# Designing a minibinder against glyoxalase domain-containing protein 5

A surface of strands and loops sets a binder two chemical tasks: to cover nonpolar side chains, and to replace the water stripped from nearby polar groups with new hydrogen bonds. This site on glyoxalase domain-containing protein 5, from Cunninghamellaceae, poses both for a helical minibinder of 93 residues.

Target sequence: MKPVIKGLDHIVITVSNIKRSCSWYETMLGMNTQTFISPSDPSKTRVALLFGDQKINLHEKDMRVNPMAQHPLPGSTDLCFYTDQPVSHILKHWQNSISTNQDLCNAGRPLVLENDQHIVQRTGAHGSLTSIYIYDPDGNLIEVANRQV

Starting binder: SKLLELFLKAFFLALKEVRENPKTSSLIREYFDNMEEFIKKVGPGNITKEQLSIVSESLINMIKYMSEKRGQKLSPKVQKLRKELEKEYEKNQ

Computed backbone of the complex, before any changes:
């Protein structure tokens, strides 16, 4: 009997510096940092980024847990998030944030893609996307998109 | 300690309000359930100073997140306790 998967529950991304990544995702994507202690191992803290009803768990590059990814490398991830907020407004927010904070500038600037545009068309899981792209502090590729209504 | 007392008061009042609201997301419910399990497993009197600092900041941030991003503002009594907890937390840094 073949398995039937209903959805993605969460992901883990490996980062070089948890504080830096939390600050970036909070500022650039409006996520909330949550730190908690695991009930199964009270000596360990966990860090997650919350957005909507979802989370991304963060592991620092030197964190060792059982089990874990075989190649826990910062910068190896390519993610697409969707939003109802116009991506043109988010693009302006990114540009303003980078202009006022040197640490955000070092992560990267919004990418310029085909036809020298920041805002491009893509195909997503539910039809067309209007997308913008940026690298996070570890070089992970971050796409933020409006879905075609 | 005063920090522990405020943390426990704020947490259990918030927990009650979360459980009474059927529209609370499963992610928020999981947070509160996991924190309760931690408190039960360790015992309130055995929570270390370092653990208390972590869980106090965590609760403050969760209550703010619920209000600011989820449209789920817990009662004025919880908000008062959260503000008191935040003041006491800052004294202990």

All structures and changes in binding here come from computation, not measurement.

The binder initially uses its second and third helices to cover target I37, P39 and P42. Its S58 forms hydrogen bonds along the strand at target Q34 and T35, while its S25, L27, Y65 and R70 gather around the target loop at G52 and D53. Below, residues belong to the binder unless marked as the target's.

1. N34S/M35Q/K49E increases predicted affinity. In helix 2, M35 has no steady partner, whereas Q35 lies against target F36 and hydrogen-bonds to the backbone of target I37. S34 keeps the contact with target P39, and position 49 in helix 3 stays off the interface. Pairing an amide with the strand backbone plausibly helps, although no swap is tested alone. All three carry forward into the best design so far.

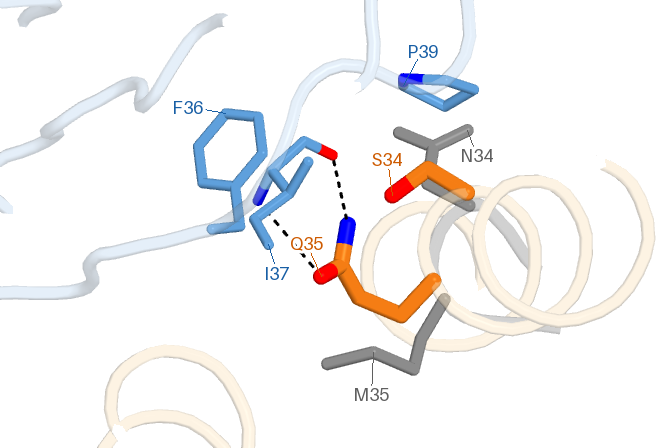
M35Q and N34S beside target F36, I37 and P39, with old side chains gray, new ones orange and target residues blue. In every panel, a dashed line is a polar contact in that particular model; only those that persist from model to model count as bonds in the text.

2. With S25Q/E37V, predicted affinity decreases. The loop residue S25 hydrogen-bonds to target D53, but the longer glutamine only grazes that region. V37 in helix 2 still meets target P39, while hydrogen bonds shift or disappear at K69 and S58. A short hydroxyl side chain may suit position 25 better. Neither swap is kept.

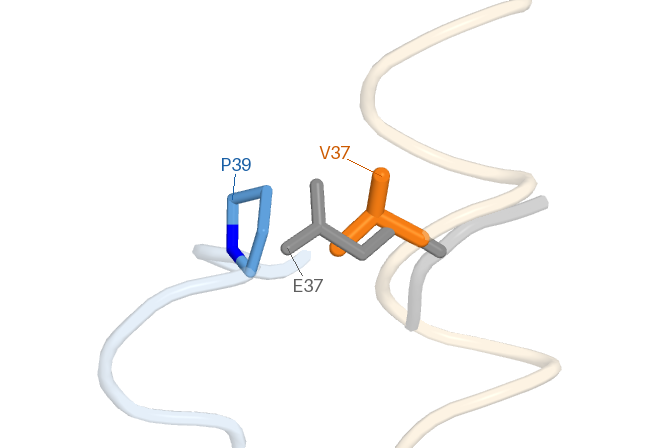
E37V beside target P39.

3. S25K/R70K also lowers predicted affinity relative to the best design so far. K25 forms a salt bridge with target D53, while K70 in helix 3 gives up arginine's bridge to that residue and its hydrogen bond to the target G52 backbone. K69 loses its hydrogen bonds too. The new charge pair apparently cannot offset the wider disturbance.

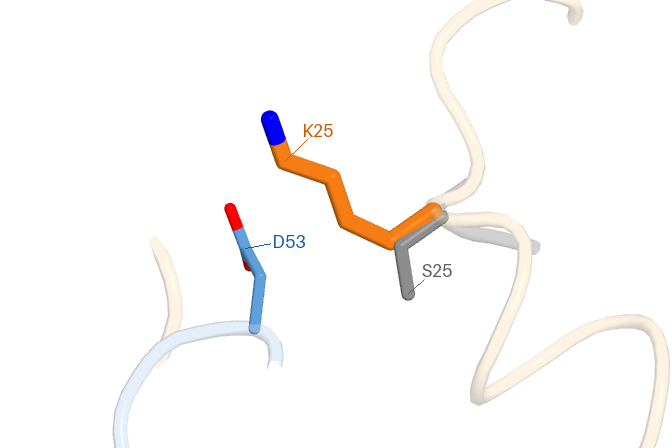
S25K beside target D53.

4. Predicted affinity falls with Q51E/M62H, both in helix 3. E51 still touches target I37 but loses the hydrogen bond to the target P42 backbone, probably because a carboxylate cannot donate to a carbonyl as an amide can. H62 trades packing against target Q34 for a hydrogen bond. Either swap could be responsible.

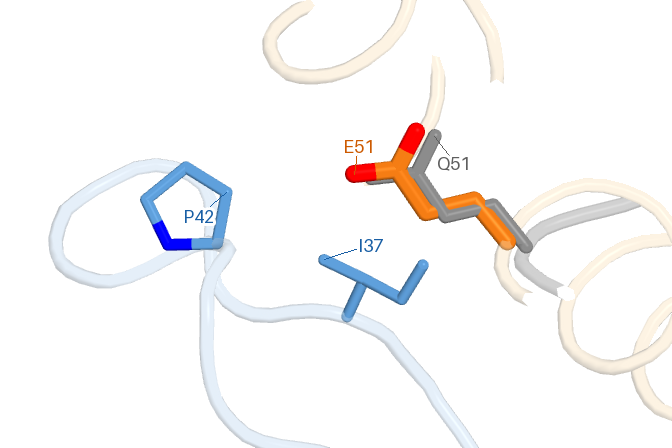
Q51E beside target I37 and P42.

5. Q35R/E37F/I54M brings a large decrease in predicted affinity. The replaced residues contact target F36, I37, P39 and T45, so much of one patch is altered at once. The variant cannot be placed reliably on the target, leaving its new contacts and the cause unknown.

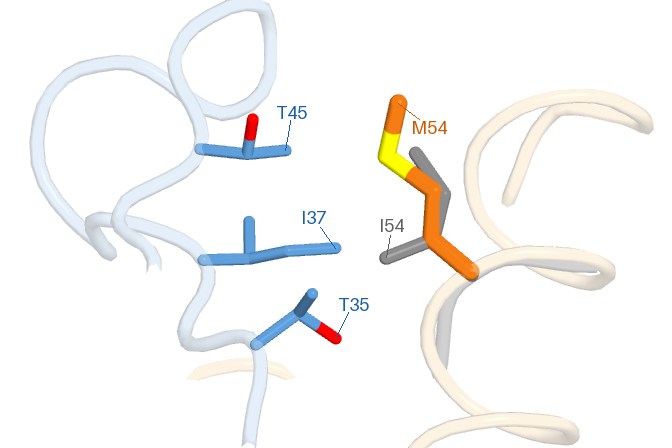
I54M with target T35, I37 and T45.

6. For S34W/Y65M, predicted affinity decreases. W34 extends its contact from target P39 to target F36 and S38. M65 in helix 3 still rests on target N32 and L50, but lacks tyrosine's hydroxyl and loses the hydrogen bond to the target G52 backbone. S25 and K69 lose hydrogen bonds as well, suggesting that the added coverage does not repay the polar losses.

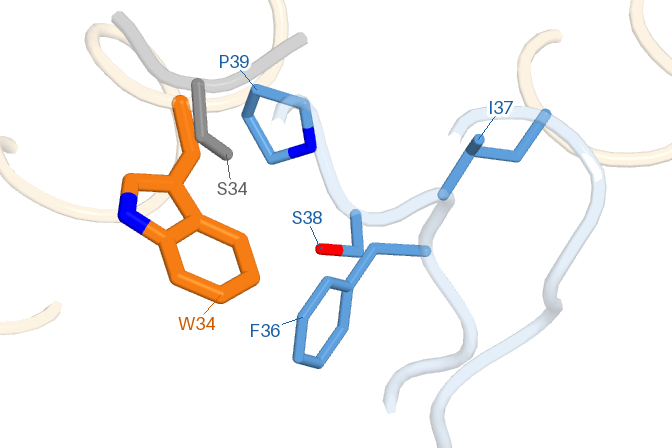
S34W beside target F36, I37, S38 and P39.

7. L15A/Q35V reduces predicted affinity. Valine, short and nonpolar, keeps neither glutamine's contact with target F36 nor its bond to the target I37 backbone. This supports a role for Q35. However, although position 15 in helix 1 has no steady target contact, shrinking it might affect the binder's own fold.

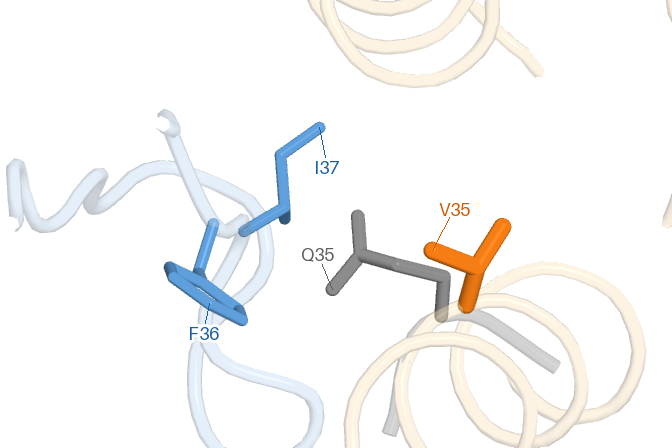
Q35V with target F36 and I37.

8. Predicted affinity drops sharply with Q35L/S58A/Y65K. The original residues hydrogen-bond to the target backbone at I37, T35 and G52, respectively. Replacing them together may remove anchors across the site, but no dependable model of the complex is available to confirm this.

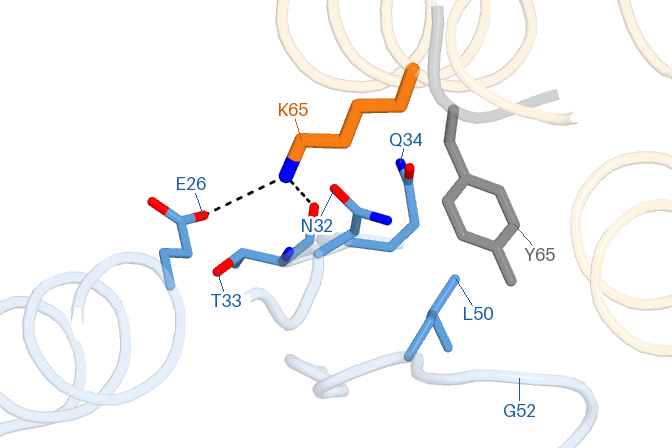
Y65K with target N32, Q34, L50, G52 and their neighbors.

9. S25T/R70K decreases predicted affinity. Threonine retains a hydroxyl yet only brushes target D53, perhaps because its methyl group changes the fit. K70 again has no steady partner. K69 gains a salt bridge to target D53 while losing its hydrogen bonds to target G30 and N32, so even conservative swaps can reorganize a polar network.

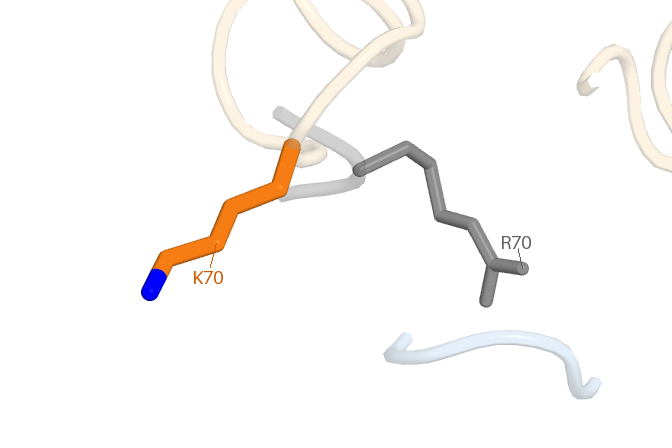
R70K, with the old binder laid onto the new pose and no target residue close enough to draw.

10. E37D/I54M leaves predicted affinity below that of the best design so far. D37 preserves the contact with target P39. In helix 3, M54 keeps target T45 but shifts from target I37 to T35. Branched isoleucine may fit against target I37 better than flexible methionine, though the shorter acid could also contribute.

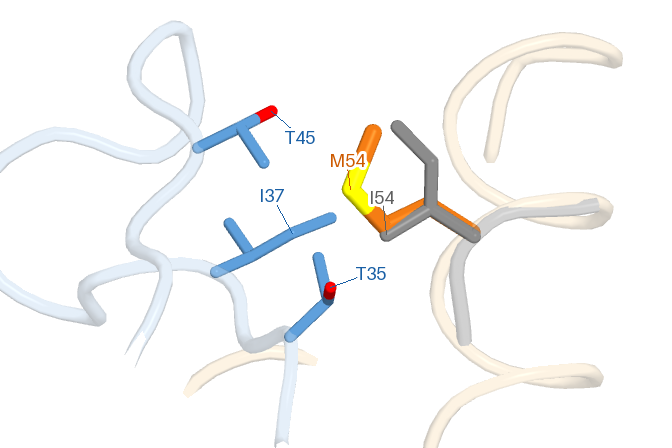
I54M beside target T35, I37 and T45.

11. With S25K/E37Y/R70A, predicted affinity goes down. K25 again pairs with target D53, Y37 stays on target P39, and A70 makes no steady contact. Elsewhere, Q35 leaves target F36 and K41 loses its bond to the target P39 backbone. As in trial 3, a salt bridge from position 25 seems insufficient to cover the other changes.

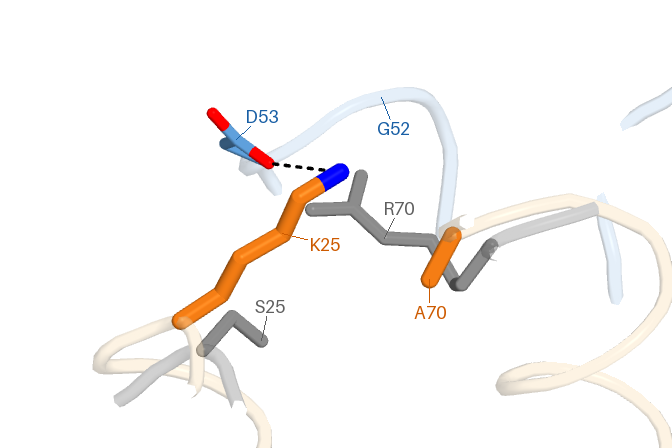
S25K and R70A with target G52 and D53.

12. F38W/R70N lowers predicted affinity. In helix 2, W38 adds target P39 to the existing contacts with target I37 and P42, but V42 and Q51 both lose their hold on target P42. The larger ring may crowd its neighbors. Because N70 also disengages from the target, the cause remains uncertain.

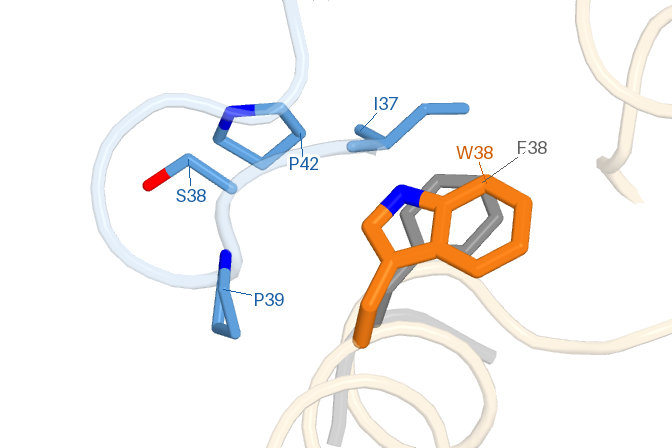
F38W beside target I37, S38, P39 and P42.

13. A large decrease in predicted affinity follows L27N/Q35L/F38Y. In the best design so far, L27 in helix 2 lies against target L50, D53, Q54 and K55. The swaps make both this position and F38 more polar and remove the Q35 amide. Any of these could matter, and the modelled placement is too uncertain to distinguish them.

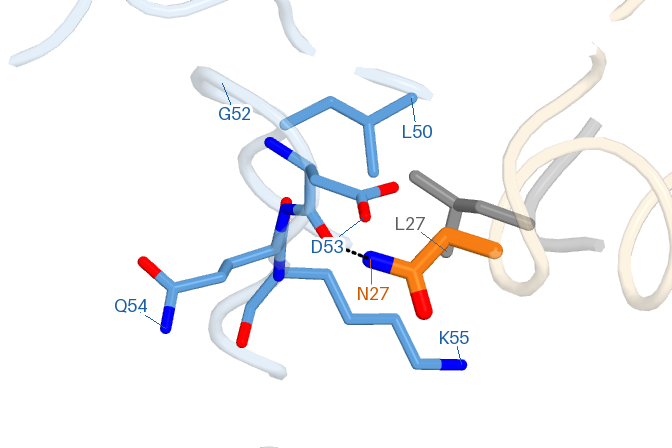
L27N with target L50, G52, D53, Q54 and K55.

14. Predicted affinity decreases with I54N/R70T. N54 hydrogen-bonds to target T45 but gives up the packing against target I37 and T45, while T70 has no steady partner. Together with trial 10, this suggests that position 54 benefits from nonpolar contact with target I37, although neither trial isolates it.

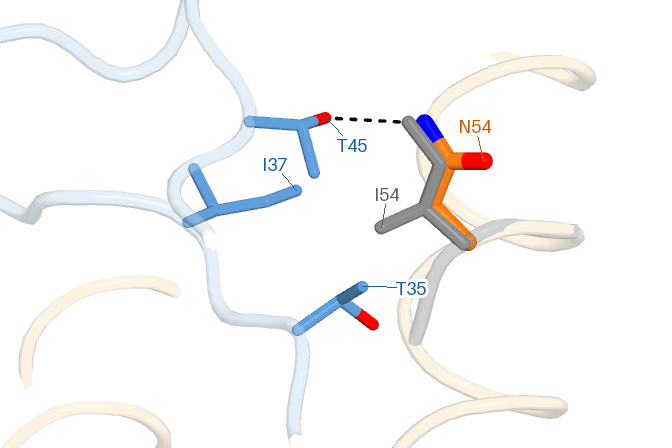
I54N beside target T35, I37 and T45.

15. Q35H/K69R cuts predicted affinity steeply. H35 touches target F36 but misses the target I37 backbone. In helix 3, R69 trades hydrogen bonds to the target's G30 backbone and N32 for contact with target G52 and a salt bridge to target D53. S25, L27 and R70 each lose a contact with that loop, so the new arginine may be competing with them.

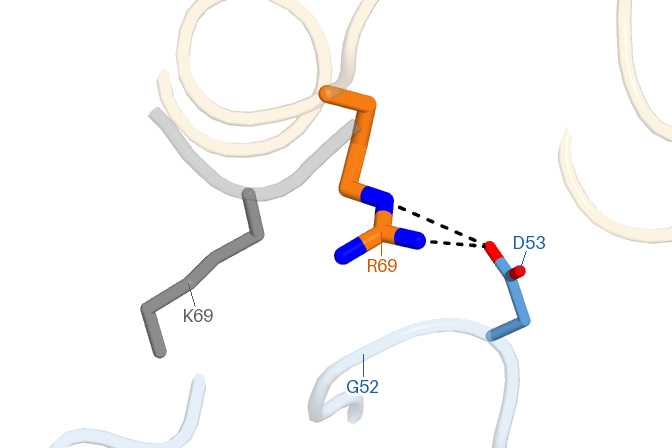
K69R beside target G52 and D53, with the old binder laid onto the new pose.

16. S26R/R70I increases predicted affinity. I70 gives up arginine's salt bridge and hydrogen bond but rests against target G52, where the lack of a side chain may let a nonpolar group approach closely. R26 in helix 2 only grazes target D9, while S26 has no steady contact. Elsewhere, Y31 gains a hydrogen bond to target Q34, Y65 gains one to the target F51 backbone, and S25 adds packing against target D53. The gain cannot be assigned to either swap alone, and both are kept.

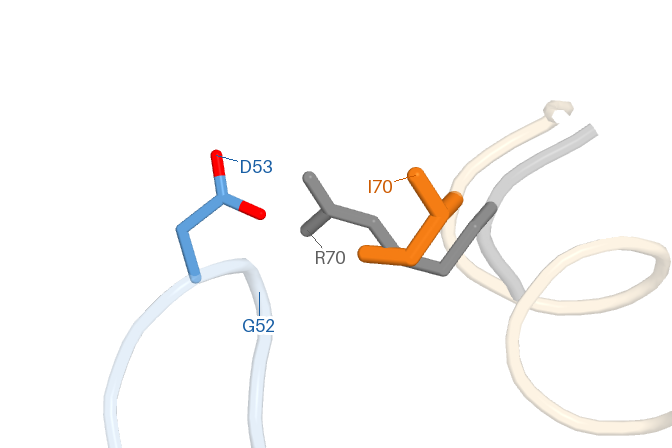
R70I beside target G52 and D53.

The best design overall comes from trial 16 and carries S26R/N34S/M35Q/K49E/R70I. Its predicted affinity is far higher than that of the starting binder, and its interface is modelled with confidence.

Final binder: SKLLELFLKAFFLALKEVRENPKTSRLIREYFDSQEEFIKKVGPGNITEEQLSIVSESLINMIKYMSEKIGQKLSPKVQKLRKELEKEYEKNQ

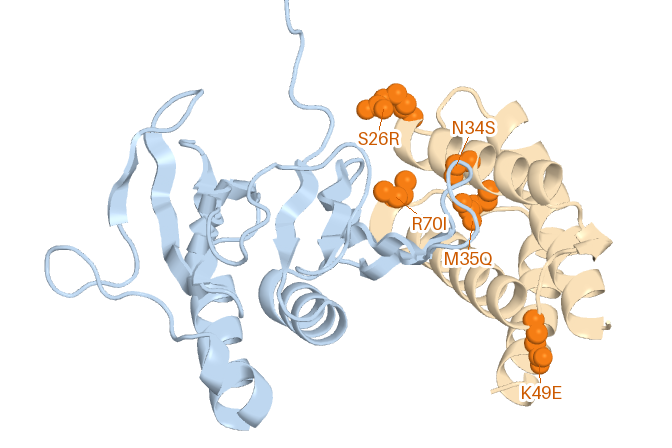
The final complex, with the target pale blue, the binder pale orange and side chains that differ from the start as orange spheres.

For this target, the predictions favor nonpolar packing combined with hydrogen bonds to the backbone, though the combined swaps make each single-position preference an inference. Hydrophobic F38, I54 and V55 cover target I37, V42 meets target P42, and L27 lies along target D53 to K55. The target backbone is held by amides at binder positions 35 and 51, hydroxyls at 58 and 65, and lysines at 41 and 69. Around target G52 and D53, the favored arrangement is a small serine at 25 and a nonpolar isoleucine at 70, the latter tested only alongside R26.

The predictions argue against replacing Q35, enlarging F38, drawing position 54 away from target I37, or removing several backbone partners at once. They also give no support to adding salt bridges to target D53 from positions 25 or 69: every variant that gains one loses other contacts and has lower predicted affinity.